Client: The target is a type II toxin-antitoxin system HicB family antitoxin from Planctomycetota.

Target sequence: MSHYHINIFWSEEDGAFVADAPDLESCSALGSTPEGALRELKRAMRAWMAAAKRAKRPVPPARYRPAIYQAG

Starting nanobody, numbered sequentially along the chain: QVQLQESGGGLVQAGGSLRLSCAASGTLGSSQYMGWYRQAPGKQREWVAGITGEGFIMYADFVKGRFTISRDNAKNTVFLQMNSLKPEDTAVYYCNRRNMKNWGLGGPWGKGTQVTVSS

Here is the predicted structure of the unmutated complex.
């Protein structure tokens, strides 16, 4: 079981929160609240994993390290 | 080079319906996100709904259940079916495509289509 990093931020251009899993290519979601964006991202991650399994694509490891984590 | 054109707006009574269309003038990549947005006078633009290249659909909390987004990939067209319209839905509606890895970068916005809901 992998513990993927999740970014959640406000997008001024979209007028919405964006939730993103940087280890998973093009795996993002929007929401009206940070909690809503996270909920939608979890749905998107499940769909992403299912599609990868059907395509026999390897599932990437949880390797992303945000700057605050790296800086110590 | 892709340009987007919104259409389908108009004047409708509260409780009524409208169907908006977003037509692209060029080829859209399969990994792109297409979104509907709206802006009322004096307010910031806000996200309404979106659909990914994989067909994953999302709605803002305030419009869930009343609006339905869909996409016709063969015609590069995205639709927004708006039902049970309320006066607070009055706004100019825009569509835009987004790169899911560059959410902070803006694309060109079209002229939009006016939706006016009278009480």
């Amino acid at each position: 079981m992998s513990h993927y990093h999740i970014n959640i931020f406000w997008s001024e251009e979209d007028g919405a929160f964006v939730a993103d899993a940087p280890d998973l290519e093009s795996c993002s979601a929007l929401g009206s609240t940070p909690e809503g964006a996270l909920r939608e991202l979890k749905r998107a991650m499940r769909a992403w994993m299912a599609a990868a399994k059907r395509a026999k694509r390897p599932v990437p490891p949880a390797r992303y390290r945000p700057a605050i984590y790296q800086a110590g | 080079q892709v340009q987007l054109q919104e259409s389908g707006g108009g004047l409708v009574q509260a409780g009524g319906s409208l169907r908006l269309s977003c037509a692209a003038s060029g080829t859209l990549g399969s990994s792109q996100y297409m979104g509907w947005y709206r802006q009322a006078p004096g307010k910031q633009r806000e996200w309404v709904a979106g659909i990914t290249g994989e067909g994953f659909i999302m709605y803002a909390d305030f419009v869930k259940g009343r609006f339905t987004i869909s996409r016709d990939n063969a015609k590069n067209t995205v639709f927004l079916q708006m039902n049970s319209l309320k006066p607070e839905d009055t706004a100019v509606y825009y569509c835009n495509r987004r790169n899911m890895k560059n959410w902070g970068l803006g694309g060109p916005w079209g002229k939009g289509t006016q939706v006016t809901v009278s009480s």

Consultant: All structures and binding outcomes here are computed, with no measurement behind them.

Client: The first mutant has Y to L at position 33 and F to W at position 56. What do the original residues touch?

Consultant: The binder's Y33, in CDR1, packs against target L30, and F56, in CDR2, against the target's helical R43 and A44. The pair is predicted to destabilize the complex greatly. L33 keeps its contact, while W56 adds target A47 and a hydrogen bond to E40, so the contacts don't explain the loss.

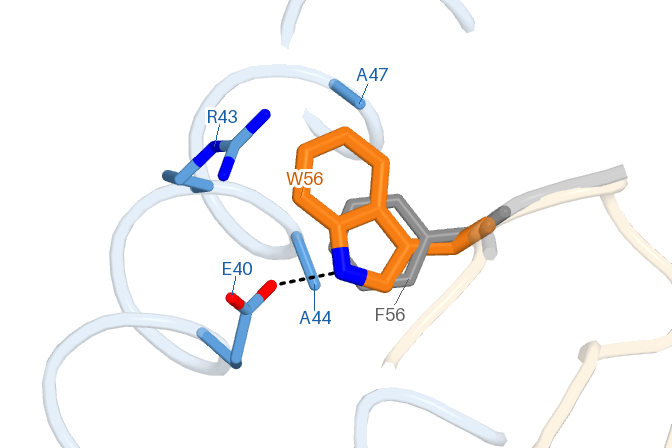
F to W at position 56 beside target E40, R43, A44 and A47, with the old side chain gray, the new one orange and target residues blue. Throughout, dashed lines are the polar contacts of just the one model drawn; the text counts only contacts that most of the models share.

Client: What about F to V at position 56, R to P at position 98 and G to Y at position 107?

Consultant: F56 rests on the target helix. In CDR3, R98 forms a salt bridge with target D14, and G107 has no lasting contact. The calculation strongly disfavors this mutant and finds no reliable pose. Proline removes a positive charge and constrains the backbone, a plausible cause.

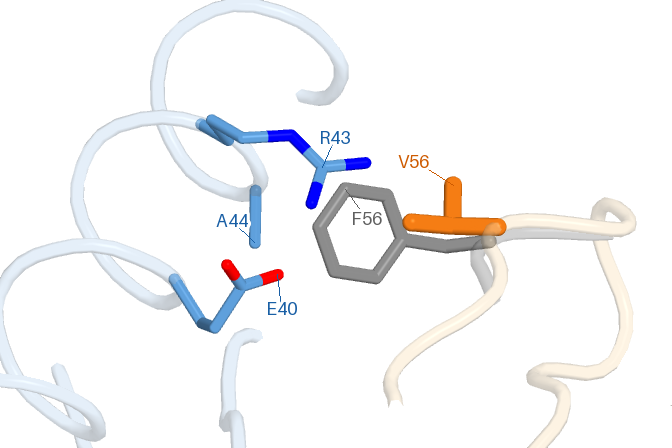
F to V at position 56, overlaid on the earlier pose near target E40, R43 and A44.

Client: And Y to W at position 33 with R to N at position 98?

Consultant: These replace the residues meeting target L30 and D14. The modelled interaction gets much weaker, with no dependable placement. Neutral asparagine cannot make the salt bridge, and tryptophan may also crowd the site.

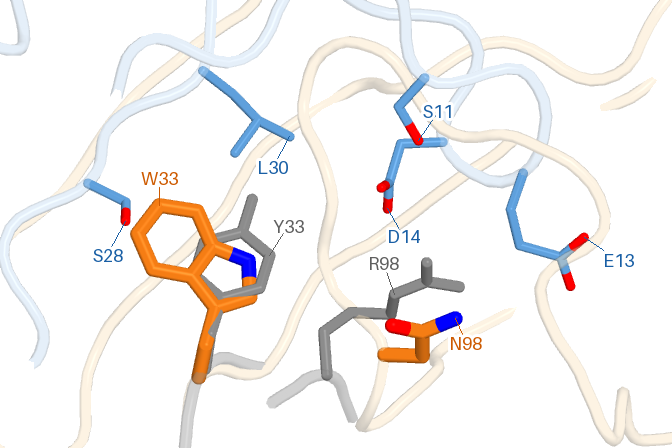
R to N at position 98 and Y to W at position 33, overlaid on the earlier pose near target D14 and L30.

Client: Suppose we take F to E at position 56 and W to K at position 103.

Consultant: Besides F56's helix contact, this affects CDR3's W103, which covers target F9, D14, V18, S28 and L30. The calculation disfavors it. The binder shifts pose, E56 hydrogen-bonds to target S32, and K103 finds no steady partner. Charged side chains probably replace these rings poorly, especially on W103's largely nonpolar patch.

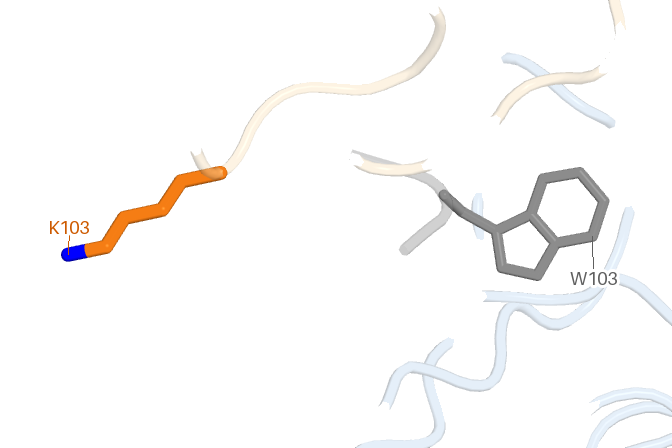
W to K at position 103, with the old binder overlaid on the new pose and no target residue near enough to draw.

Client: How about Y to H at position 33, I to T at position 57 and M to L at position 100?

Consultant: Y33 meets target L30, I57 grazes target E40 and R43, and M100 lies against target S26. A large destabilization is predicted. H33 and L100 keep those partners and T57's backbone hydrogen-bonds to target R43, leaving the cause unclear.

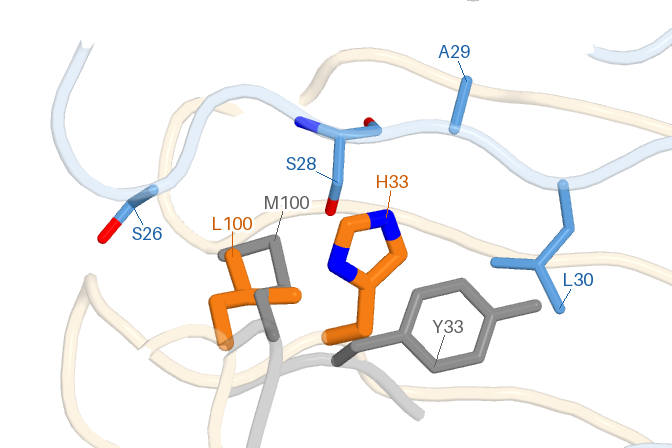
M to L at position 100 and Y to H at position 33, near target S26, S28 and L30.

Client: What happens with S to N at position 31 and Y to F at position 33?

Consultant: S31 has no regular partner, and Y33 sits on target L30. The modelled interaction gets stronger, making this the running best. N31 brushes target S26 and F33 retains L30. Binder F56 gains target A47, while M58 loses target E40. A ring without the hydroxyl may suit leucine better, though neither substitution is tested alone.

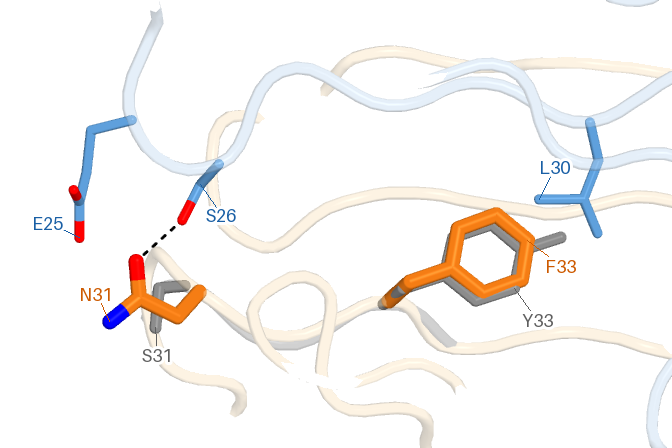
Y to F at position 33 and S to N at position 31, near target E25, S26 and L30.

Client: From there, what of S to A at position 30, F to D at position 56 and M to Y at position 100?

Consultant: Binder S30 skims target S26, M100 packs on it, and F56 covers target R43, A44 and A47. The mutant is heavily disfavored by the calculation. In an altered pose, A30 loses contact, D56 hydrogen-bonds to target S32, and Y100 reaches target D14, V18, S28 and L30. Both mutants with an acid at 56 change pose, suggesting that it suits the helix poorly.

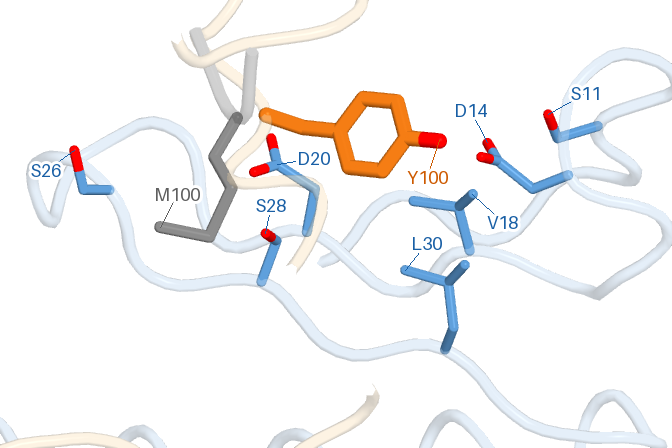
M to Y at position 100 among target D14, V18, S28 and L30.

Client: Consider F to L at position 56, I to S at position 57 and R to H at position 98.

Consultant: F56 packs on the helix, I57's backbone hydrogen-bonds to target R43, and R98 touches target E13 while pairing with D14. The modelled interaction weakens sharply, and no pose is trustworthy. Histidine, shorter and mostly neutral, probably cannot stand in for arginine.

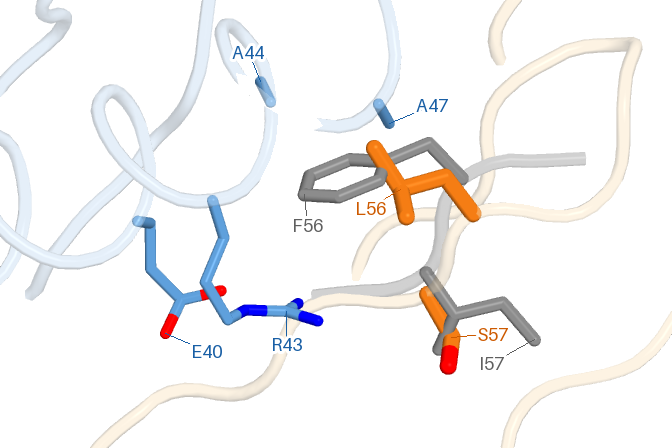
F to L at position 56 and I to S at position 57, overlaid on the earlier pose near target E40, R43, A44 and A47.

Client: What about K to L at position 101 and G to R at position 107?

Consultant: K101 makes a salt bridge with target E25, and G107 just reaches target E13. This is predicted to destabilize the complex severely, leaving the pose uncertain. Losing the charge that faces E25 may be responsible.

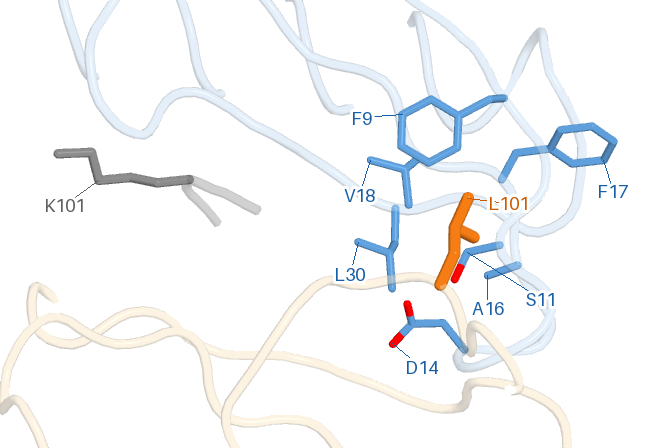
K to L at position 101, overlaid on the earlier pose, with target F9, D14, V18 and L30.

Client: And N to G at position 31 with I to V at position 57?

Consultant: N31 brushes target S26, and I57 bonds to target R43 through its backbone. The calculation disfavors the pair. Both contacts survive, binder M58 and D61 gain packing, and F56 loses target A47. These small shifts offer no clear explanation.

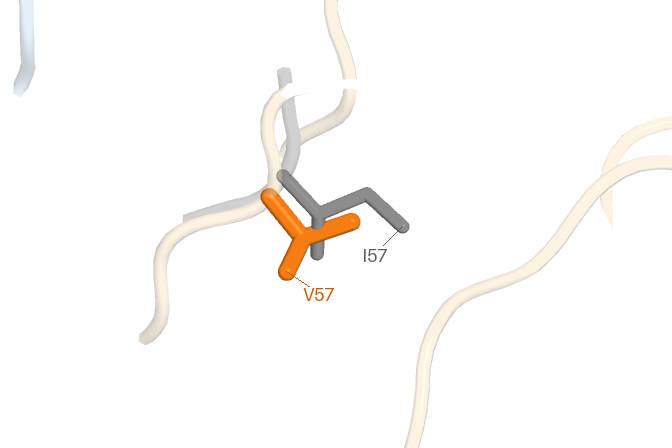
I to V at position 57, with no target residue close enough to show.

Client: How does F to W at position 56 fare with M to N at position 100?

Consultant: F56 lies on target R43, A44 and A47, and M100 on target S26. The modelled interaction gets far weaker. W56 hydrogen-bonds to target E40 but leaves both alanines, and N100 only grazes the target. The bonds from binder I57 to R43 and K101 to E25 also vanish, despite gains elsewhere. The bulkier ring may displace its neighbors.

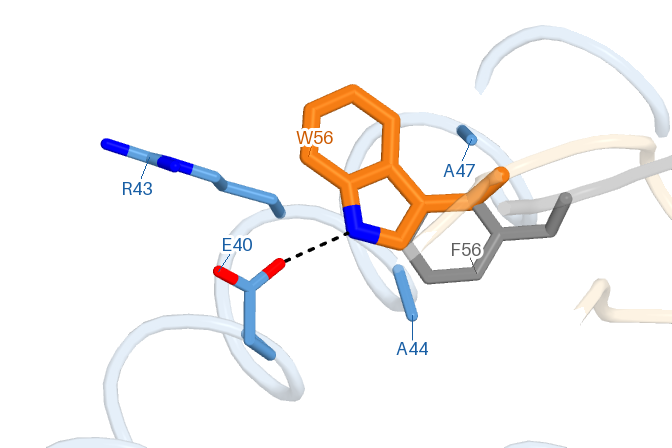
F to W at position 56 against target E40, R43, A44 and A47.

Client: Suppose we use F to L at position 33 and M to A at position 58.

Consultant: F33 contacts target L30, and M58 the adjacent A29. The calculation strongly disfavors this and settles on no convincing pose. Shrinking both side chains probably leaves this stretch of target strand poorly covered.

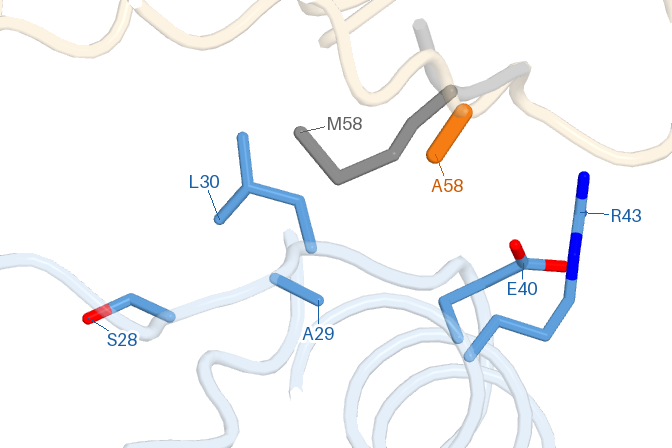
M to A at position 58 near target A29, L30 and E40.

Client: What of E to L at position 54, F to V at position 56 and G to R at position 107?

Consultant: E54 has no stable contact, F56 covers the helix, and G107 grazes target E13. The combination is predicted to stabilize the complex and becomes the running best. L54 packs against target A47 and A51, V56 keeps R43 and A44, and R107 forms salt bridges with target E13 and D14. Nonpolar packing and charge pairing could both contribute. V56 and R107 each appear in earlier disfavored mutants, so their companions evidently matter.

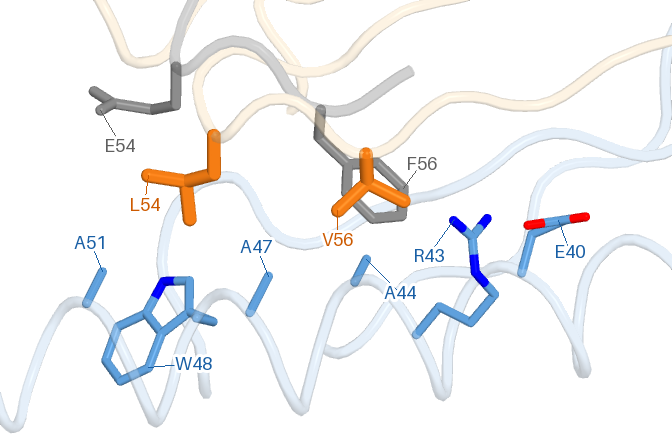
F to V at position 56 and E to L at position 54, along target R43, A44, A47 and A51.

Client: Building on that, what about L to I at position 54 and M to L at position 100?

Consultant: L54 touches target A47 and A51, and M100 target S26 and S28. The modelled interaction gets much weaker. I54 keeps only A47, L100 keeps only S26, and binder R107 loses some contact with target E13. The changed branching may shorten their reach.

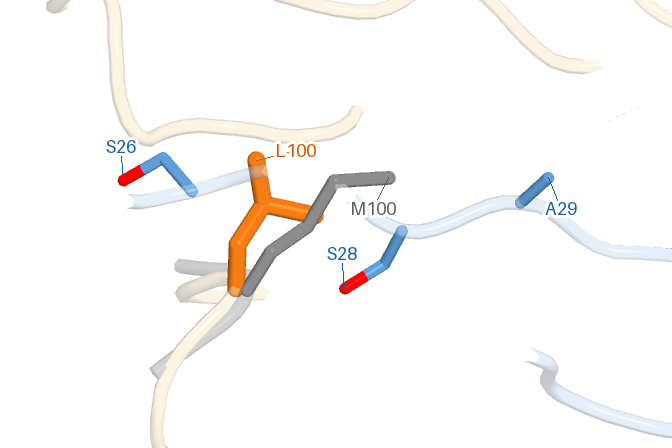
M to L at position 100 beside target S26, S28 and A29.

Client: And F to Y at position 33, K to R at position 101 and R to G at position 107?

Consultant: F33 meets target L30, K101 target E25, and R107 target E13 and D14. This is disfavored by the calculation. Y33 keeps L30 and R101 forms a salt bridge with E25, but G107 has no steady contact and binder W109 loses its hydrogen bond to E13. A looser hold on that acidic loop may contribute.

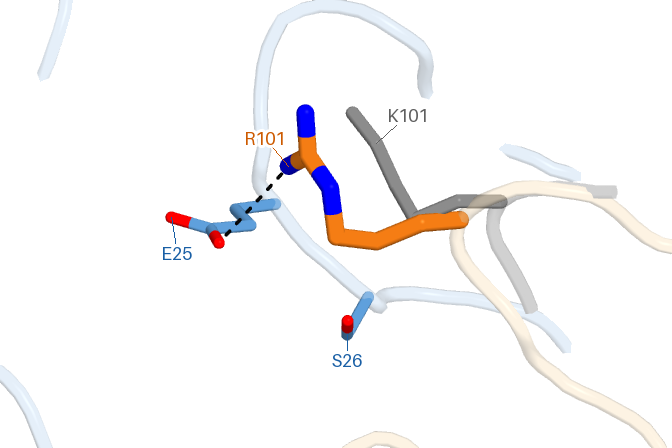
K to R at position 101 near target E25 and S26.

Client: How about L to I at position 54 with R to P at position 107?

Consultant: L54 spans target A47 and A51, while R107 engages the acidic loop. The predicted destabilization is large. P107 makes no lasting contact, binder V56 loses target R43, and I54 again misses A51, suggesting that leucine's shape fits the helix better.

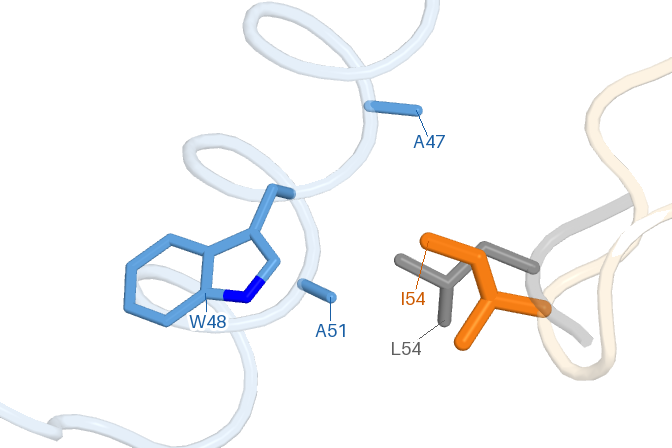
L to I at position 54 beside target A47, W48 and A51.

Client: What happens with R to E at position 98 and R to G at position 107?

Consultant: Both arginines form salt bridges with target E13 and D14. The modelled interaction weakens drastically, with no reliable pose. Two positive charges disappear, and the new glutamate probably repels the loop.

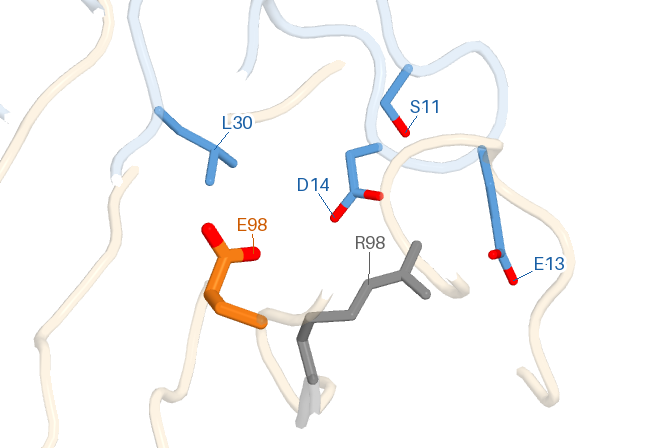
R to E at position 98, overlaid on the earlier pose near target E13 and D14.

Client: And L to P at position 105 with R to S at position 107?

Consultant: L105 skims target E13, and R107 pairs with E13 and D14. The modelled interaction is essentially unchanged, so the running best stays. P105 still skims E13 and S107 has no steady partner, but binder G106 gains a backbone hydrogen bond to E13. That may compensate, and R107 appears dispensable in this setting.

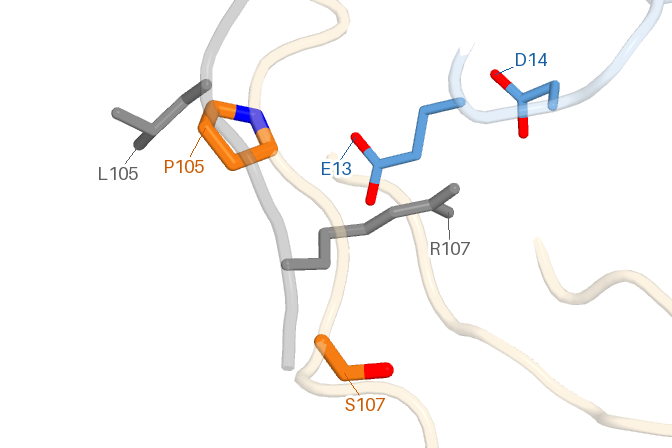
R to S at position 107 and L to P at position 105, near target E13 and D14.

Client: What about Q to I at position 32 and G to Y at position 106?

Consultant: Q32 has no consistent contact, and G106 only grazes target E13. The calculation favors this mutant, which becomes the running best. I32 remains without a partner, while Y106 packs against E13. Binder R98 and W103 gain packing on target D14, although R98's salt bridge and R107's backbone bond to E13 go. The ring's added surface may help, but I32 could act indirectly.

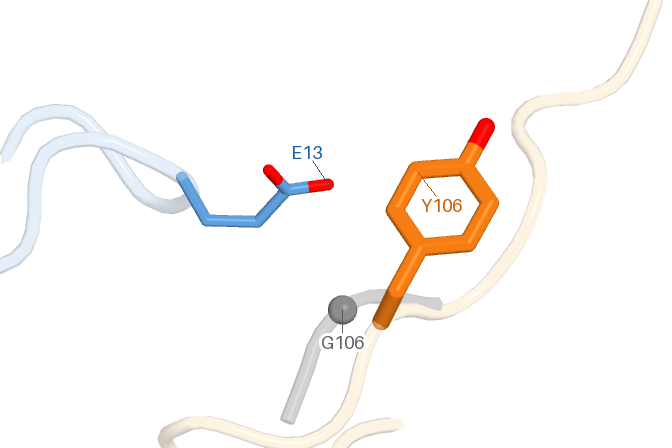
G to Y at position 106 against target E13.

Client: Which design is best overall?

Consultant: That last mutant, carrying N31, I32, F33, L54, V56, Y106 and R107. It has a confidently modelled interface and is predicted to bind far more strongly than the start.

Its sequence: QVQLQESGGGLVQAGGSLRLSCAASGTLGSNIFMGWYRQAPGKQREWVAGITGLGVIMYADFVKGRFTISRDNAKNTVFLQMNSLKPEDTAVYYCNRRNMKNWGLYRPWGKGTQVTVSS

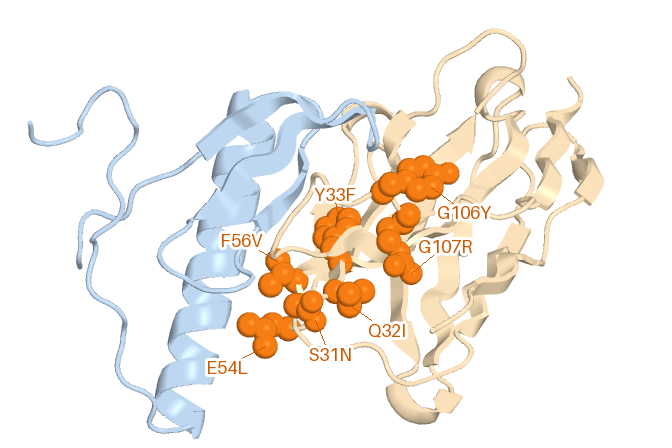
The final complex, with the target pale blue, the binder pale orange and side chains that differ from the start as orange spheres.

Client: So what does this target want from a binder?

Consultant: The predictions favor positive charge facing its acids, with binder R98 at target D14 and K101 at E25. Around the E13 and D14 loop, binder Y106 adds packing, and framework Y37, W47 and W109 supply hydrogen bonds. R107 looks less essential.

On the target's strands, they favor aromatic and nonpolar cover: F33 on L30, W47 on A16, L30 and G31, M58 on A29, and W103 across F9, V18 and L30. Flexible M100 reaches target S26 and S28. Along the helix, they favor medium-sized nonpolar residues, with L54 ending up on target W48 and A51, and V56 on R43 and A44.

Since the substitutions come in groups, the cautions are inferences. The predictions argue against replacing R98, M100 or W103, removing the charge at 101, shrinking residues 33 and 58, placing isoleucine at 54, or putting an acid or tryptophan at 56.